Minibinder design against a bacterial TIR domain-containing protein

Target sequence: MADYTVFVSHSSKDRWIARQVAGLIEERGAQTFLDEKDIQGGDLIPREIQQSIQGCDELLVLMSPYSVDRPWVLIEIGAAWGLDKKVVPIIDKITPDQMPDLLEHHKAIDLNDLSAYLAELESRATEAPS

Starting binder sequence: QFNKKYSKEELKRVIEIKKEELKEALKKGPKGKNEIDSILKFMAQSPQRREFAEAILDVLKER

This is the structural model for those sequences.
């Protein structure tokens, strides 16, 4: 089993979808880290997020009406890109003109085409260095 | 015009400036989105984007 890790970036309002996506990724043999931030909460999750982005092989970002204008989602994308992590936008219920400029050159995958993402992920995970 | 490669001393200063710009924009909540998008794009397009990544990680850490 490869030690391939996918960081799943999402809005808290997309948590159910994000958890389903993570489950499907894990069924394919990869590990996930879900970014379940609570902006109003008092927990100490932020340190784990930094370390998880540094340690992941790719970042999947769920781009939805709930995440597209969330600054912290953008921060996570920027961190992943700066560290040369693969960034995969999965879009749900938004249009191309709503995508941030940071992602203008990334090929997004519609959530309804998630099976295509999972097949590509499986290929990447079997090719990861041991 | 083009993404400049900074000297070691210049880079330290630019990193701190951009980190503070990110923190200030984050205080604006959704209203700071476009500013954050622009700052992150500047960092990601730099030949020194890995050095800028440390600043981004510091912002995540200090949340």
């Amino acid at each position: 089993m490869a030690d391939y890790t996918v960081f799943v970036s999402h809005s808290s309002k997309d948590r159910w979808i994000a958890r389903q996506v993570a489950g499907l990724i894990e069924e394919r043999g990869a590990q996930t880290f879900l970014d379940e931030k609570d902006i109003q909460g008092g927990d100490l999750i932020p340190r784990e997020i930094q370390q998880s982005i540094q340690g992941c092989d790719e970042l999947l970002v769920l781009m939805s009406p709930y995440s597209v204008d969330r600054p912290w989602v953008l921060i996570e994308i920027g961190a992943a890109w700066g560290l040369d992590k693969k960034v995969v936008p999965i879009i749900d219920k938004i249009t191309p003109d709503q995508m941030p400029d940071l992602l203008e050159h990334h090929k997004a995958i519609d959530l309804n085409d998630l099976s295509a993402y999972l097949a590509e992920l499986e290929s990447r995970a079997t090719e990861a260095p041991s | 015009q083009f993404n400049k490669k900074y000297s070691k001393e210049e880079l330290k200063r630019v990193i701190e400036i951009k980190k503070e710009e990110l923190k200030e924009a984050l205080k604006k909540g959704p209203k700071g989105k476009n500013e954050i998008d622009s700052i992150l794009k500047f960092m990601a397009q730099s030949p020194q984007r890995r050095e800028f990544a440390e600043a981004i990680l510091d912002v995540l850490k200090e949340r």

All structures and effects on binding described here came from computation, not experiment.

1. The first mutant combined Leu26→Phe and Leu40→Trp. In the starting binder, the initial parent, Leu26 touched target Pro71, Trp72 and Ile75, while Leu40 touched target Leu74, Ile75, Gly78 and Leu102. With these mutations, predicted association seemed to deteriorate sharply. No reliable bound arrangement emerged. The aromatic rings may have been too bulky, though neither could be blamed alone.

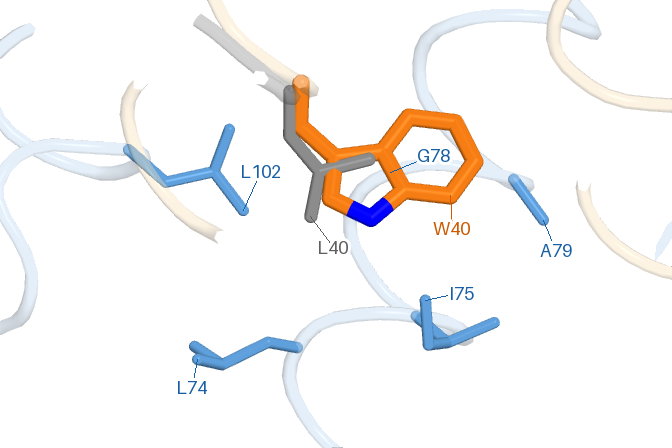
Binder Leu40→Trp, with the old side chain gray, the new one orange, and target residues including Leu74, Ile75 and Leu102 blue. In every panel, a dashed line is a polar contact in that particular model; the description keeps to bonds found in a majority of the models.

2. Consider Arg63→His, at the binder's C-terminus, where arginine lay against target Lys37, Pro46 and Trp72. It hurt predicted binding badly. Histidine touched target Gly42 and Trp72 and formed a backbone hydrogen bond with target Leu44, but binder Leu22, Leu57 and Val59 lost hydrophobic contacts. Arginine's reach probably mattered more than its repulsion from the target lysine.

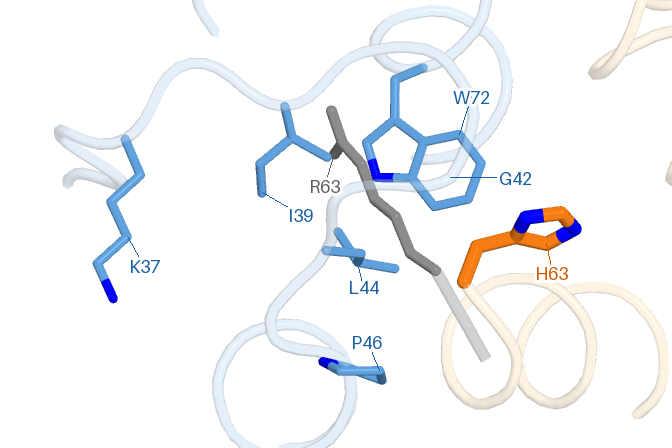
Binder Arg63→His with target Lys37, Gly42, Leu44, Pro46 and Trp72.

3. Pro30→Glu changed a binder helix 2 residue that only grazed target Asp69 and Pro71. In silico, affinity was on par with the parent, which was retained. Glutamate rested against target Asp69, where like charges may have offset any gain in packing.

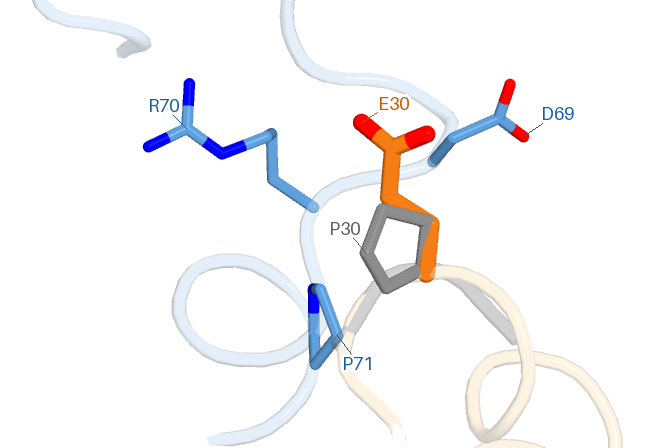
Binder Pro30→Glu with target Asp69, Arg70 and Pro71.

4. Lys33→Ala, Gln45→Tyr and Lys61→Ala came together. The binder's lysines had touched target Asp69 and Gln50, respectively, while Gln45 in helix 2 lacked a steady partner. When it came to this trio, predicted binding got better, and the mutant became the parent. Tyr45 packed against target Trp81 and His105 and hydrogen-bonded to the backbone of target Leu102. Ala33 still met target Asp69, whereas Ala61 made little contact. The tyrosine plausibly drove the gain, but was never tested alone.

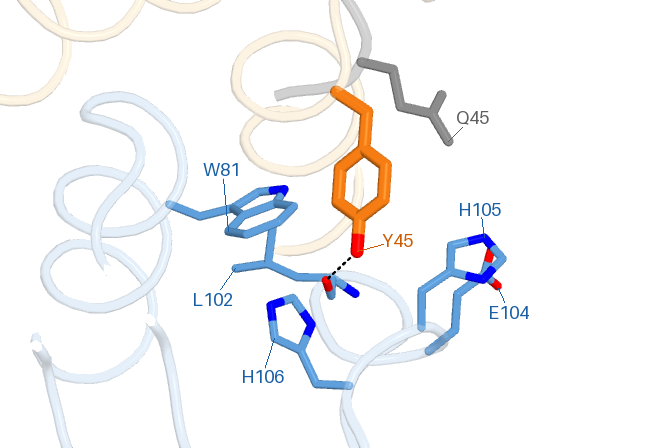
Binder Gln45→Tyr with target Trp81, Leu102 and His105.

5. Val59→Ile enlarged a binder helix 3 residue resting on target Trp72. With this mutation, modelled association seemed to improve, and it was carried forward. Isoleucine kept the same partner, its extra carbon probably covering the indole ring more fully.

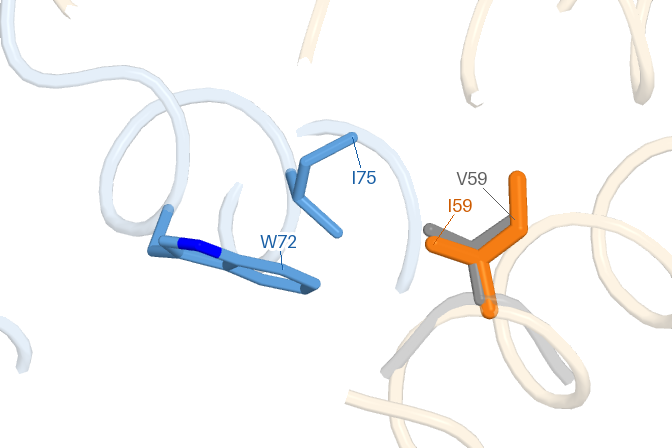
Binder Val59→Ile with target Trp72 and Ile75.

6. Take Leu26→Pro, Ile36→Leu and Leu60→Phe, one in each binder helix. Leu26 had touched target Pro71, Trp72 and Ile75; Ile36, target Pro71 and Leu74; and Leu60, target Trp72 and Ile75. The combination greatly hurt predicted binding. Pro26 retained only target Pro71, Leu36 added target Ile75, and Phe60 left target Trp72 for Ile45. Binder Leu22 and Ile56 also lost packing. Proline may have distorted helix 1, or phenylalanine displaced helix 3.

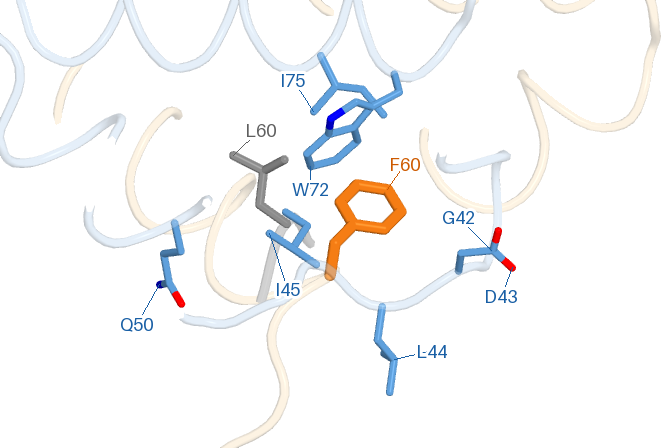
Binder Leu60→Phe with target Ile45, Trp72 and Ile75.

7. Ala44→Val and Leu60→Val altered a binder alanine beside target Trp81 and the leucine against target Trp72 and Ile75. Computed affinity improved over the parent, and both mutations were kept. Val44 added target Gly78, Val60 switched to target Ile49, Gln50 and Ile53, and binder Lys41 gained a salt bridge to target Asp101. Filling the space over the glycine may have helped, though the valines' effects were not separated.

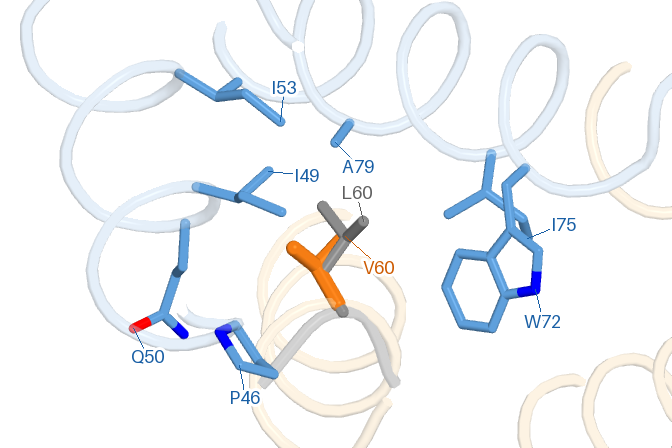
Binder Leu60→Val with target Ile49, Gln50, Ile53, Trp72 and Ile75.

8. Leu22→Ile reshaped a binder helix 1 side chain touching target Ile75. Here, predicted binding stayed where it was, and the parent stood. Isoleucine scarcely reached that partner, and binder Leu26 lost target Pro71, suggesting that neither contact was essential.

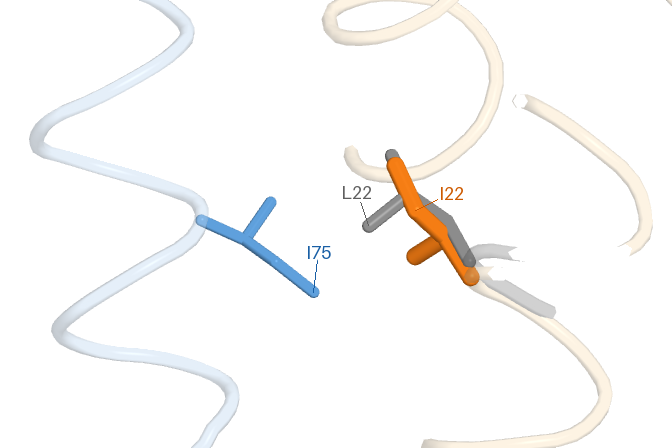
Binder Leu22→Ile with target Ile75.

9. Leu26→Ile changed the branching of the binder residue covering target Pro71, Trp72 and Ile75. With isoleucine, predicted association seemed to hold, leaving the parent unchanged. The new side chain kept target Trp72 and Ile75, again suggesting that its contact with the proline was dispensable.

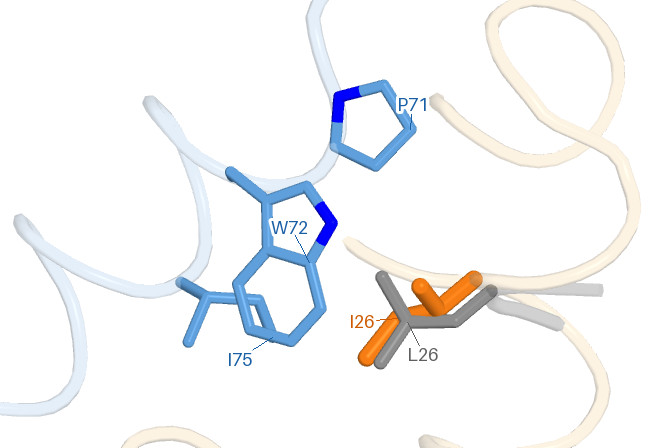
Binder Leu26→Ile with target Pro71, Trp72 and Ile75.

10. Consider Leu26→Gln, which brought a polar amide to the same hydrophobic target patch. It made little difference to predicted binding and was not adopted. Glutamine packed against target Trp72 and Ile75 and hydrogen-bonded to the tryptophan, while binder Leu22 lost target Ile75. The new bond perhaps compensated for reduced hydrophobic burial.

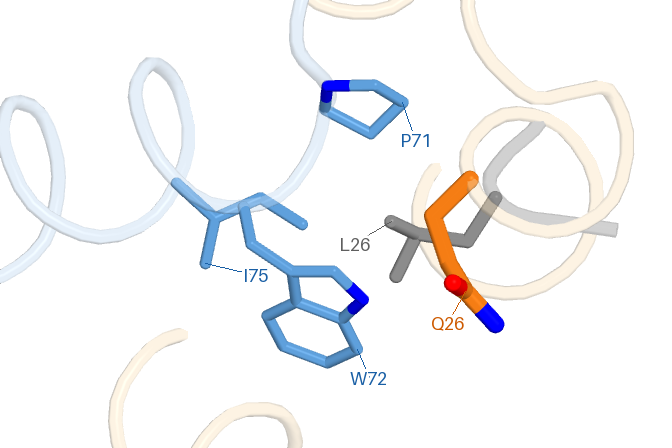
Binder Leu26→Gln with target Pro71, Trp72 and Ile75.

11. Arg50→Lys and Leu57→Trp both lay in binder helix 3. Arg50 had formed a salt bridge with target Asp84, and Leu57 had touched target Gln50, Gln54 and Leu83. In silico, affinity declined steeply relative to the parent. Lysine preserved the bridge, and tryptophan additionally reached target Ile53 and Ala79. However, the backbone hydrogen bond to target Gln50 disappeared, and binder Ala53 and Ile59 lost packing. The large ring may have shifted the helix, although lysine could also have contributed.

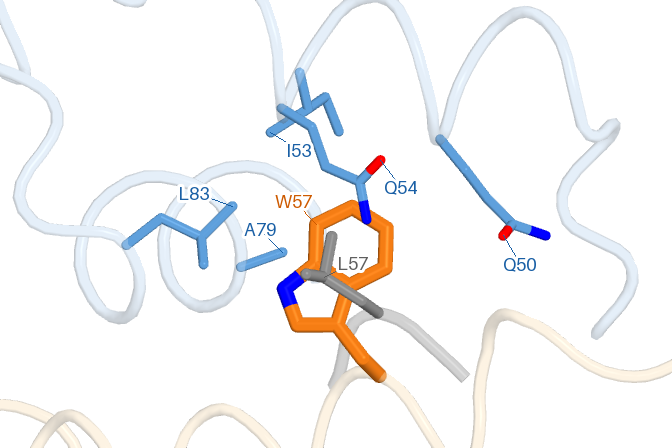
Binder Leu57→Trp with target Gln50, Ile53, Gln54, Ala79 and Leu83.

12. Leu22→Val and Ala61→Ser changed binder residues touching target Ile75 and Gln50, respectively. For this pair, predicted binding got worse. Both new side chains merely brushed the target, and binder Tyr45 lost target His105 and its hydrogen bond to target Leu102. These distant losses suggested a shifted binder, but the contacts did not reveal which mutation was responsible.

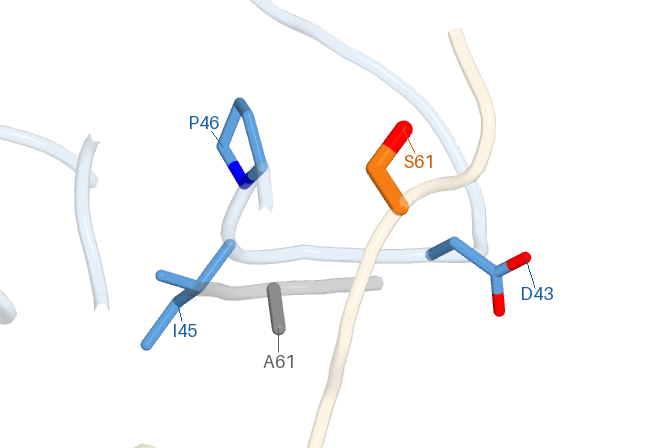
Binder Ala61→Ser with target Asp43, Ile45 and Pro46, the old binder overlaid on the new pose.

13. Leu26→Phe, Arg49→Gly and Leu57→Asn were combined. The binder's leucines had covered the target patches around Trp72 and Gln50, respectively, and Arg49 had paired with target Asp84. With these mutations, modelled association seemed to deteriorate severely. The binder could not be placed with confidence. Crowding by phenylalanine, a lost salt bridge, and a less stable or less hydrophobic helix 3 were all possible causes.

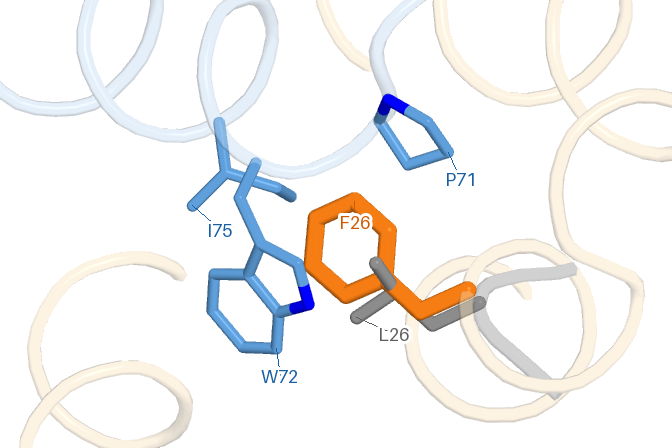
Binder Leu26→Phe with target Pro71, Trp72 and Ile75, the mutant overlaid on the parent's pose.

14. Take Ala33→Leu, Asp37→Ala and Val44→Ile, all in binder helix 2. Ala33 had touched target Asp69, Asp37 had hydrogen-bonded to the backbone of target Asp101 and Leu102, and Val44 had covered target Gly78 and Trp81. Together they hurt predicted binding. Leu33 added target Pro71 and Leu74, and Ile44 kept valine's partners, but Ala37 only skimmed target Leu74. Losing aspartate's hydrogen bonds was a likely cause, though no mutant isolated it.

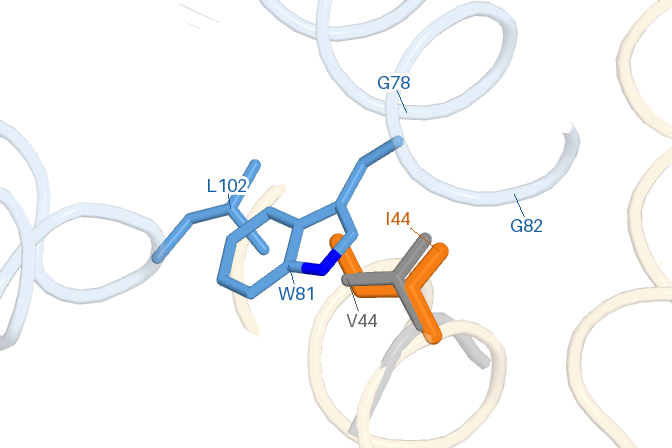
Binder Val44→Ile with target Gly78, Trp81, Gly82 and Leu102.

15. Val44→Ala and Arg49→Trp replaced the binder valine over target Gly78 and Trp81 and an arginine paired with target Asp84. Computed affinity fell far below the parent's. Ala44 retained only target Trp81, while Trp49 lay against target Gly82 and Asp84 with no charge to offer. Binder Lys41 also lost its bridge to target Asp101. Both poorer packing and weaker charge pairing may have contributed.

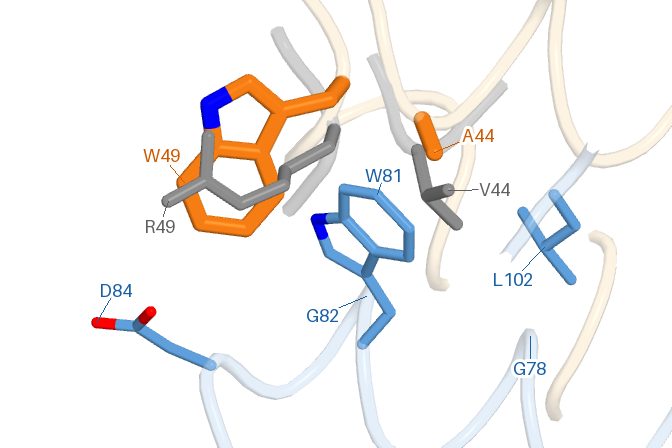
Binder Arg49→Trp and Val44→Ala with target Gly78, Trp81, Gly82 and Asp84.

16. Arg63→Leu replaced the binder's terminal arginine, which lay along target Lys37, Pro46 and Trp72. When it came to leucine, predicted binding got worse. It touched only target Trp72, which binder Leu26 and Ile59 no longer reached. As with histidine, a shorter side chain seemed less able to keep this end seated.

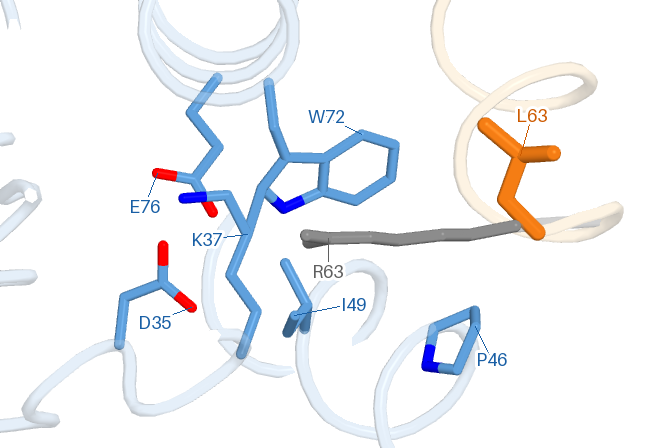
Binder Arg63→Leu with target Lys37, Pro46 and Trp72.

The best design was mutant 7, carrying Lys33→Ala, Ala44→Val, Gln45→Tyr, Val59→Ile, Leu60→Val and Lys61→Ala. Its predicted binding was far better than the starting binder's, and its interface was modelled with confidence.

Final binder sequence: QFNKKYSKEELKRVIEIKKEELKEALKKGPKGANEIDSILKFMVYSPQRREFAEAILDIVAER

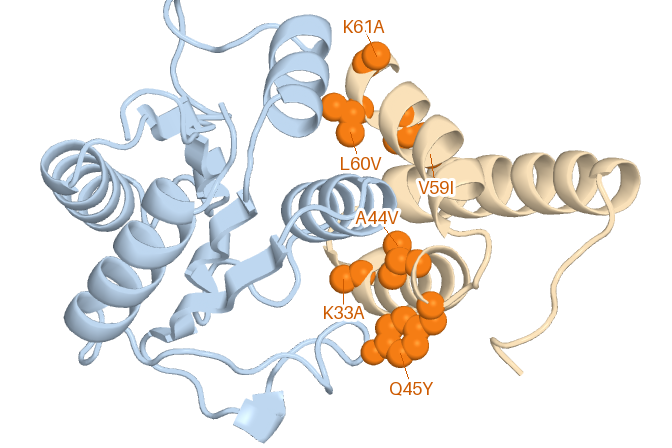
The final complex, with the target pale blue, the binder pale orange and side chains differing from the start as orange spheres.

The predictions favored a binder that covered the target helix from Pro71 to Leu83, and the neighboring surface around Gln50, with moderately sized aliphatic side chains: binder Ile36, Leu40, Val44, Ile56, Leu57, Ile59 and Val60. Around this core, they favored binder Tyr45 against target Trp81 and His105, Asp37 accepting hydrogen bonds from the target backbone, Lys41 facing target Asp101 and Glu104, and Arg49 and Arg50 facing target Asp84. Only the preferences for binder Ile59 and the long Arg63 rested on single mutations; the others were inferred from contacts or combined changes.

Binder position 22 tolerated isoleucine, 26 isoleucine or glutamine, and 30 glutamate. The predictions disfavored shortening Arg63, along with combinations that removed Asp37 or Arg49, put proline in helix 1, or placed bulky aromatics at binder positions 26, 40, 57 or 60.